The target is a C40 family peptidase from Streptomyces.

Target sequence: LGDDSSASGRAAAAFSAAQSKIGSPYVYGASGPSSYDCSGLTSWAYAQAGVSIPRTSEAQAGIGTRLTRSQLQVGDLVFFFNDLHHVGLYAGNGQILHAPRTGTVVRYESMDTIGGPFMFGVRV

Starting minibinder sequence: MRIVMRDINGKVAMVFANEEDRERVREIAKEVGEEEEFKEFLSKPIKDKREAGKLAQKLYKILQEKGVDVIIEG

All structures and binding outcomes described here are computational predictions, not measurements.

The first mutant carries Asp7→Lys in the binder's first strand and is a far poorer predicted binder than its parent, the starting design. Asp7 hydrogen-bonds to target Thr56 but lies near the like charge of target Glu58. Lysine turns that repulsion into a salt bridge, yet gives up the hydrogen bonds to both residues, and binder Arg6 stops packing against target Asp83. The new charge pair apparently cannot repay the local disturbance, and Asp7 stays.

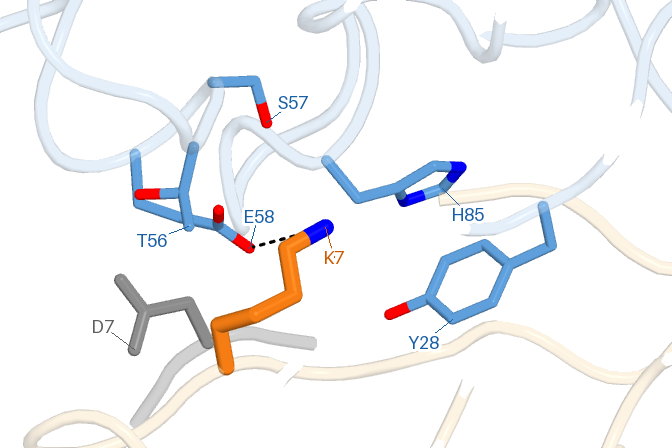
Asp7→Lys, with the old side chain in gray, the new one in orange, and target residues including Thr56 and Glu58 in blue. The close-ups each come from a single predicted structure, whose polar contacts are dashed; some don't hold up in repeat predictions, and the text doesn't count them.

Together, Arg2→Gln, Val12→Ala, Ala52→Val and Tyr60→Phe are expected to reduce affinity greatly. Position 2 loses its faint contact with target Phe81 and His85, Ala12 only grazes target Tyr28, and the ring at position 60 leaves target Thr102. A new salt bridge from binder Glu73 to target Arg101 does not rescue the mutant. No single replacement can be blamed, and the parent is kept.

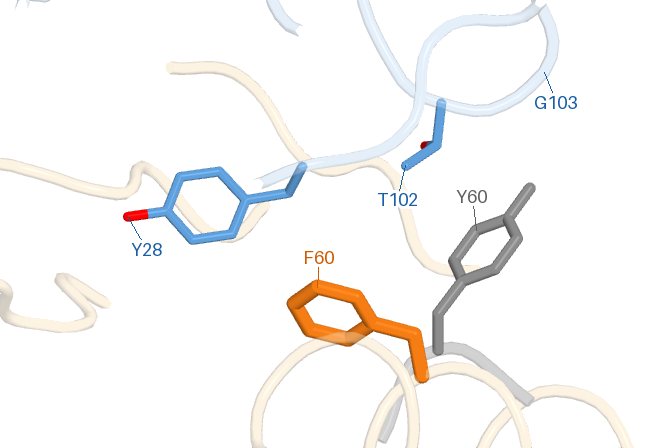
Tyr60→Phe beside target Tyr28, Thr102 and Gly103.

A mutant combining Asp7→Ser, Ile71→Val, Ile72→Asp and Glu73→Asp underperforms severely in silico. It cannot be placed reliably on the target, so only the parent's contacts offer clues. There, the third strand lays Ile71 against target Arg101, pairs the Ile72 backbone with target Thr102, and hydrogen-bonds through Glu73 to target His85. Aspartate is a poor strand former and may unsettle this arrangement.

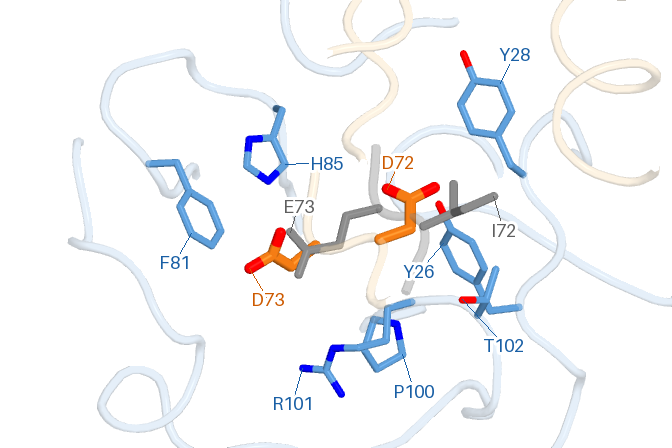
Glu73→Asp and Ile72→Asp, laid onto the parent's pose near target His85, Arg101 and Thr102.

Val4→Phe, in the first strand, is predicted to be tolerated, with no clear gain. Valine rests against target His85, whereas the larger ring finds no steady partner and the binder shifts. Binder Tyr60 now reaches target Gly103, while Asp7 lets go of target Thr56 and Arg6 loses its packing with target Asp83. These changes seem to cancel, and Val4 is retained.

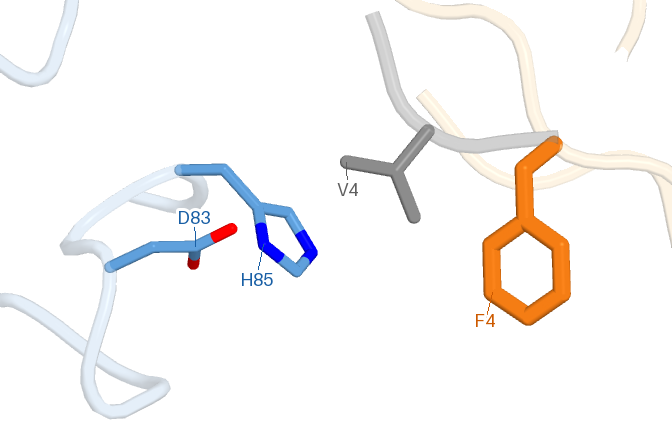
Val4→Phe with target Asp83 and His85.

Next along the strand, Met5→Arg is predicted to be highly damaging. Methionine lies against the ring of target Tyr28, and with arginine no dependable binding mode emerges. Both side chains are long and flexible, so the likely problem is a charge placed where a nonpolar surface is needed.

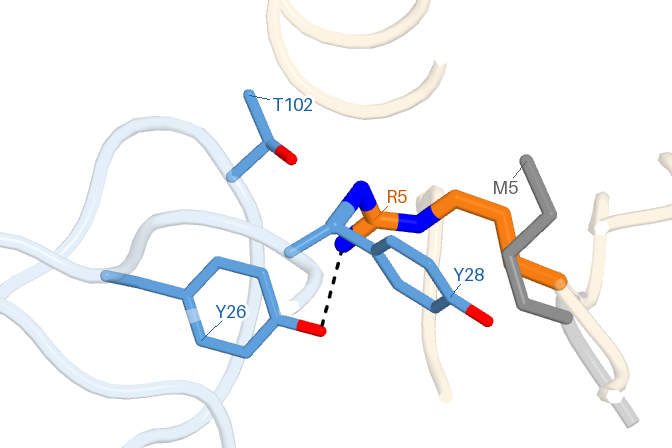
Met5→Arg among target Tyr26, Tyr28 and Thr102.

Ile71→Asp, in the third strand, gives a better predicted binder. Isoleucine merely packs against target Arg101, while aspartate keeps that contact and adds a salt bridge. Elsewhere, binder Arg2 settles onto target Phe81 and hydrogen-bonds to the backbone of target Gly115, and binder Tyr60 gains target Gly103. Binder Asp7 releases target Thr56, and Arg6 no longer packs with target Asp83. Complementing the charge on the target's loop probably drives the net gain, and this mutant becomes the parent.

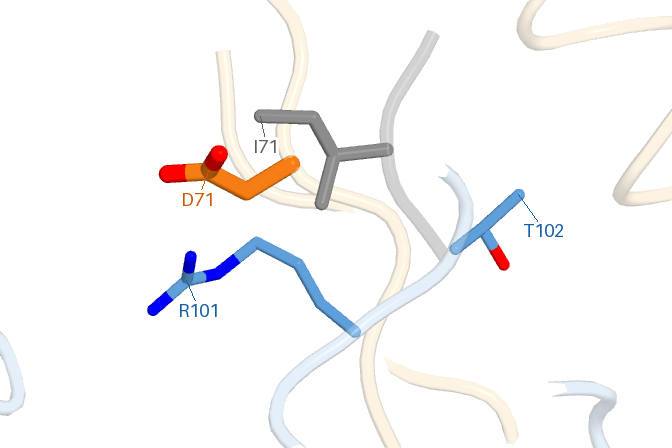
Ile71→Asp next to target Arg101 and Thr102.

The set Arg2→Trp, Val12→Leu, Ala56→Pro and Gln57→Asn is expected to reduce affinity sharply, and no trustworthy complex is obtained. Proline at position 56 may distort the third helix, since it cannot donate a backbone hydrogen bond. The mutant also replaces the arginine that holds target Phe81 and Gly115 and shortens the glutamine touching target Val27, so several causes are plausible.

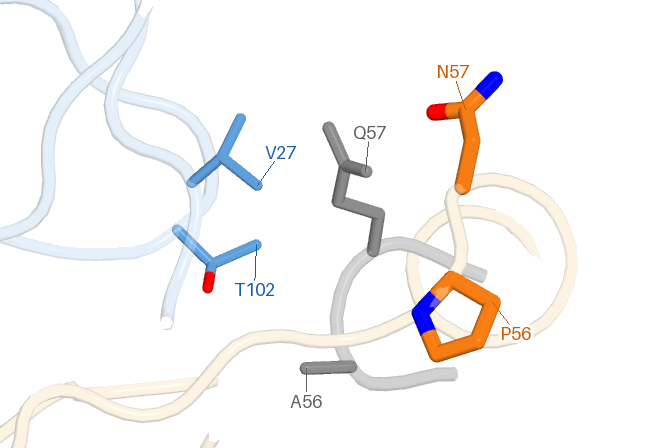
Gln57→Asn and Ala56→Pro, overlaid on the parent's pose by target Val27 and Thr102.

With Arg2→His, Lys49→Met and Ile72→Thr, the design is a much poorer predicted binder, and its placement is uncertain. Histidine may be too short to reproduce the contacts of Arg2. In the parent, Lys49 lies against target Tyr28 and Gly29, and Ile72 bonds to target Thr102 through its backbone. The effects cannot be separated, and none of these replacements is kept.

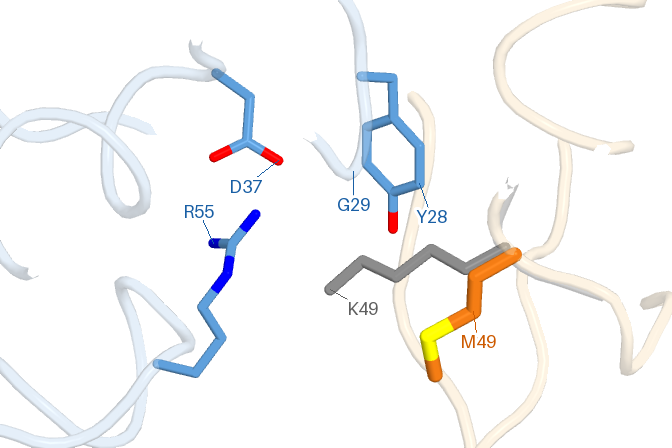
Lys49→Met, superimposed on the parent's pose with target Tyr28, Gly29, Asp37 and Arg55.

Four replacements along the third helix, Lys49→Tyr, Gly53→Asp, Gln57→Lys and Tyr60→Trp, are jointly predicted to be advantageous. Where glycine only brushes target Tyr28, Asp53 packs against target Val27 and Tyr28 and hydrogen-bonds to the latter's backbone. Lys57 trades target Val27 for contact with target Thr102 and a bond to the backbone of target Tyr26. Tyr49 and Trp60 keep their predecessors' packing partners, and position 49 no longer holds a positive charge near target Arg55.

In the first strand, the backbones of Met5 and Asp7 now bond to target Tyr28, and Arg6 gains a salt bridge to target Glu58. A closer grip on the target's Tyr28 loop is a reasonable explanation, though the credit belongs to the set. All four pass into the new parent.

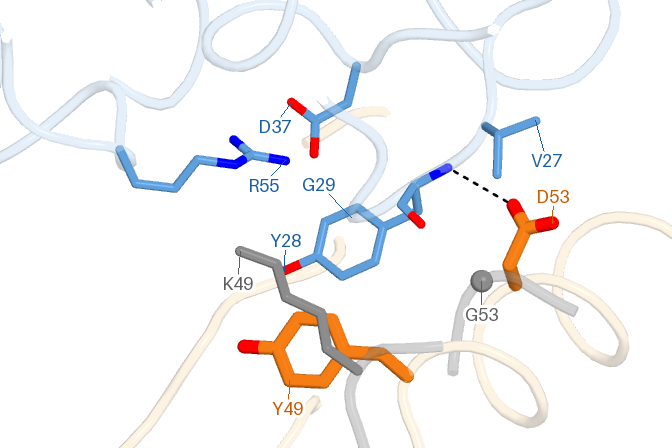
Lys49→Tyr and Gly53→Asp alongside target Val27, Tyr28, Gly29 and Arg55.

A mutant bearing Val12→Ala, Tyr49→Lys and Trp60→Phe outperforms that parent in silico and takes its place. Ala12, in the second strand, and Lys49 both stay against target Tyr28, joined now by binder Ala52. Phe60 keeps target Thr102 but not Gly103. The hydrogen bonds from binder Met5 and Asp7 to target Tyr28, and from Lys57 to target Tyr26, disappear, so the contacts do not readily explain the gain. Ala12 and Phe60 also appeared in an earlier, much poorer mutant, which shows why a replacement should not be judged by one combination.

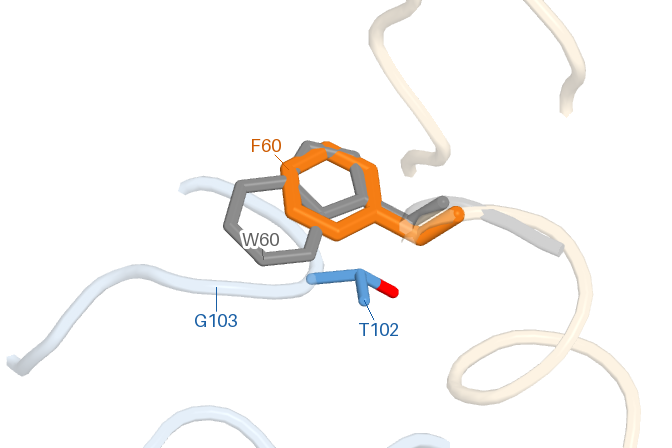
Trp60→Phe near target Thr102 and Gly103.

Combining Ala12→Glu, Asp53→Ser, Lys57→Arg and Glu73→Val is predicted to be very damaging, and leaves no credible bound arrangement. Valine can form neither the hydrogen bond to target His85 nor the salt bridge to target Arg101 that Glu73 supplies. The changes at positions 12 and 53 may also spoil the fit around target Tyr28.

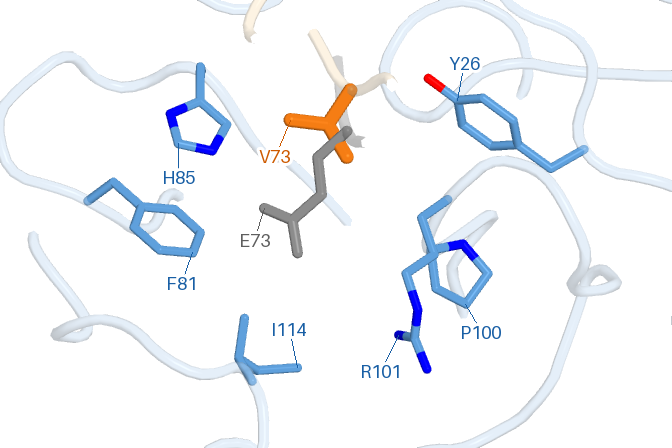
Glu73→Val amid target Phe81, His85 and Arg101.

On its own, Arg6→Tyr yields a far poorer predicted binder. In the parent, this first-strand arginine forms salt bridges with target Glu58 and Asp83. A neutral ring cannot balance either acid, which probably explains why the mutant finds no well-defined position on the target.

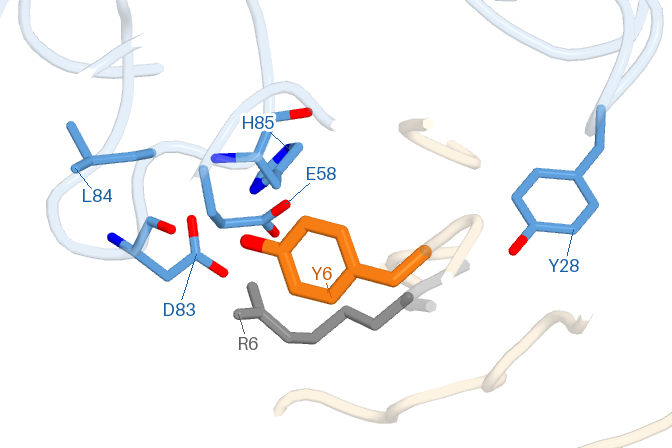
Arg6→Tyr, laid onto the parent's pose with target Glu58, Asp83 and His85.

Affinity is expected to fall steeply with Val4→His, Met5→Leu, Asp53→Thr and Asp71→Trp. The modelled complex is too uncertain to interpret, but tryptophan necessarily forfeits the salt bridge from position 71 to target Arg101. The other replacements alter side chains that meet target His85, Tyr28 and Val27, and any of them could contribute.

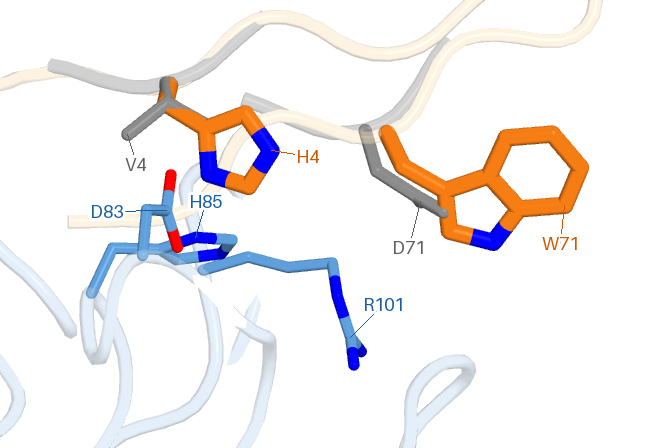
Asp71→Trp and Val4→His, overlaid on the parent's pose beside target Asp83, His85 and Arg101.

The single replacement Glu73→Tyr underperforms in silico. Its ring packs against target Phe81, His85 and Arg101 and hydrogen-bonds to the backbone of target Ile114, while binder Lys57 regains its bond to target Tyr26. Gone, however, are the glutamate's salt bridge to Arg101 and its hydrogen bond to His85. Broader packing seems to compensate only partly for well-placed polar contacts, so Glu73 remains.

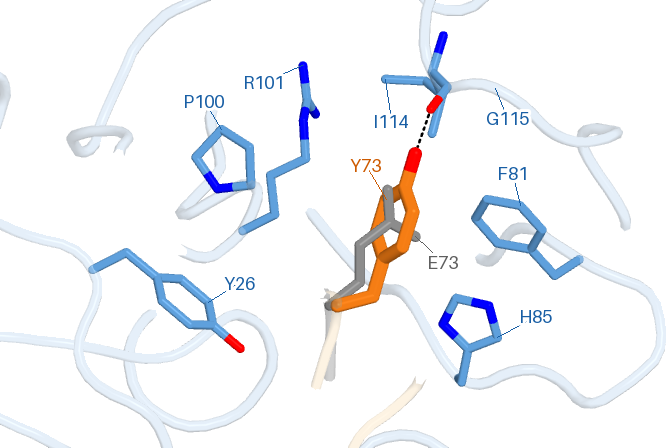
Glu73→Tyr with target Phe81, His85, Arg101 and Ile114.

Restoring the starting residues through Ala12→Val, Asp53→Gly, Lys57→Gln and Asp71→Ile is expected to reduce affinity substantially. Val12 and Gln57 pack against target Tyr28 and Val27, respectively, but glycine leaves that loop almost untouched. Ile71 meets target Arg101 without pairing with its charge, and binder Arg2 loses target Phe81 and Gly115. The pattern suggests that the two aspartates matter, although this mutant isolates neither.

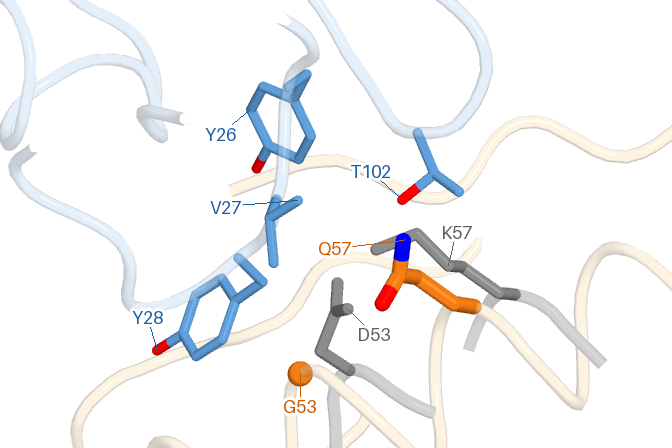
Asp53→Gly and Lys57→Gln by target Tyr26, Val27, Tyr28 and Thr102.

Lys49→Arg, in the third helix, is predicted to be strongly damaging. The charge is unchanged, but arginine hardly touches target Tyr28, against which lysine packs. Since tyrosine also makes that contact in an earlier parent, fit against the ring may matter more here than positive charge. Even so, the visible change is small for so large an effect.

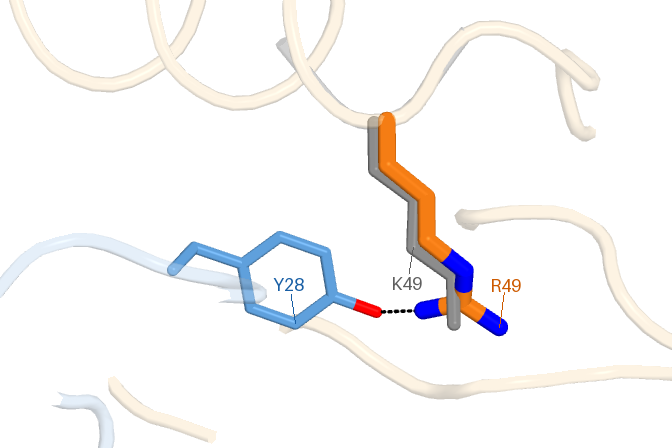
Lys49→Arg next to target Tyr28.

The Ala12→Lys mutant is a much poorer predicted binder and has no reliable docked position. Alanine and valine can each sit against target Tyr28 from this second-strand site. A long, charged side chain probably crowds the ring or becomes partly buried.

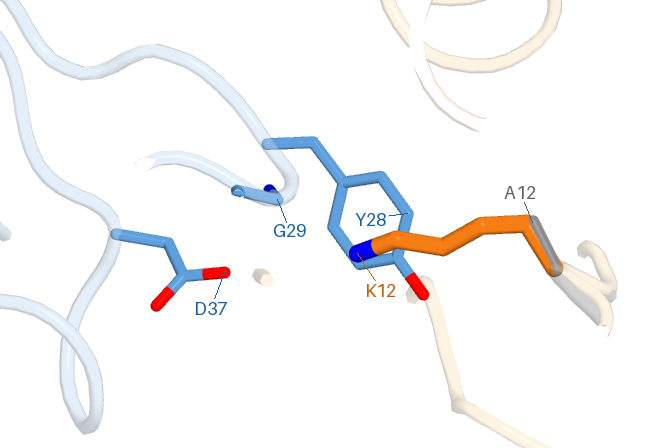
Ala12→Lys, superimposed on the parent's pose near target Tyr28, Gly29 and Asp37.

Glu73→Asp underperforms by a wide margin in silico. Aspartate still hydrogen-bonds to target His85 and forms a salt bridge with target Arg101, although its packing moves from Arg101 to His85. These contacts do not account for the size of the loss. Because even tyrosine fares less badly, reach may be important, with the shorter acid making the same bonds under strain.

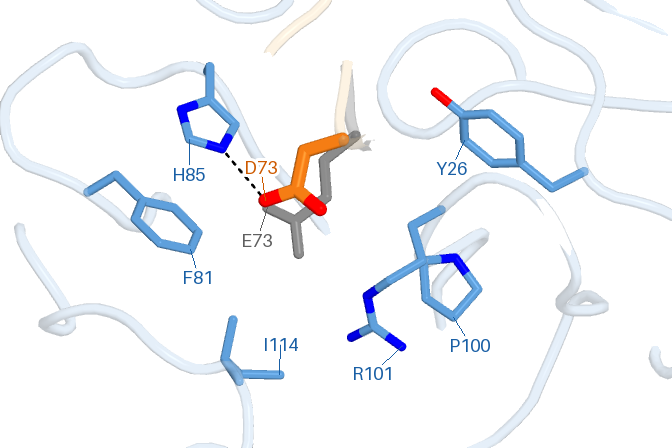
Glu73→Asp among target Phe81, His85, Pro100 and Arg101.

Introducing Lys49→Arg, Asp53→Asn, Asp71→Tyr and Ile72→Tyr is predicted to be severely damaging, with no convincing complex. The mutant includes an arginine that is already unfavorable alone, removes the charge at position 71 that pairs with target Arg101, and alters positions bonded to target Tyr28 and Thr102. The parent stands.

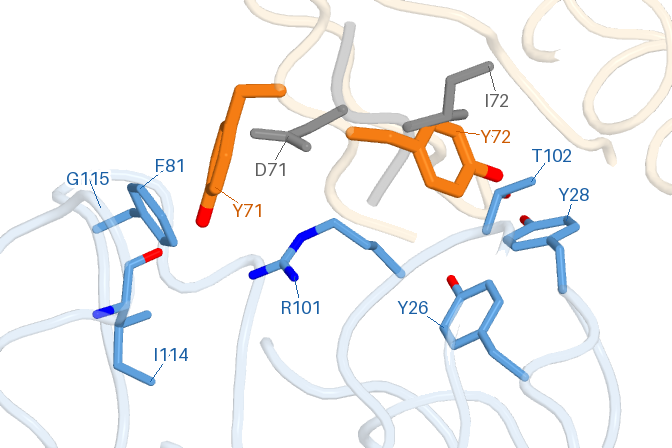
Ile72→Tyr and Asp71→Tyr, laid onto the parent's pose with target Tyr28, Phe81, Arg101 and Thr102.

That parent is the best design overall and a far better predicted binder than the start, with a confidently modelled interface. It carries Val12→Ala, Gly53→Asp, Gln57→Lys, Tyr60→Phe and Ile71→Asp.

Final sequence: MRIVMRDINGKAAMVFANEEDRERVREIAKEVGEEEEFKEFLSKPIKDKREADKLAKKLFKILQEKGVDVDIEG

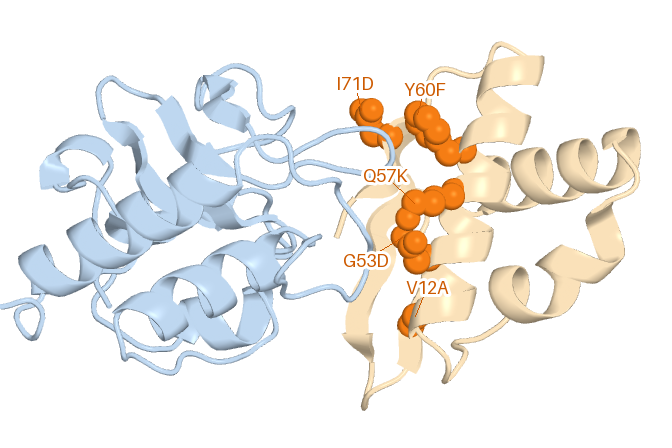
The final complex, with the target in pale blue, the binder in pale orange, and side chains that differ from the start as orange spheres.

The predictions favor a binder that closely surrounds target Tyr28 and complements the charges elsewhere on the site. The ring is met by nonpolar Met5, small Ala12 and Ala52, and Lys49, while Asp53 bonds to its backbone. Target Arg101 calls for acids, with aspartate at binder position 71 and the longer glutamate at 73, which also bonds to target His85. Target Glu58 and Asp83 call for the positive charge of Arg6. The favored design also keeps Arg2 against target Phe81 and Gly115, Asp7 by target Thr56, and both an aromatic ring at position 60 and the Ile72 backbone against target Thr102.

The predictions disfavor long, positive side chains at binder positions 5, 7 and 12, removal of the charges at 6, 71 and 73, and even the seemingly conservative Lys49→Arg and Glu73→Asp. Against this target, a matching charge appears to help only when the side chain's length and shape fit as well.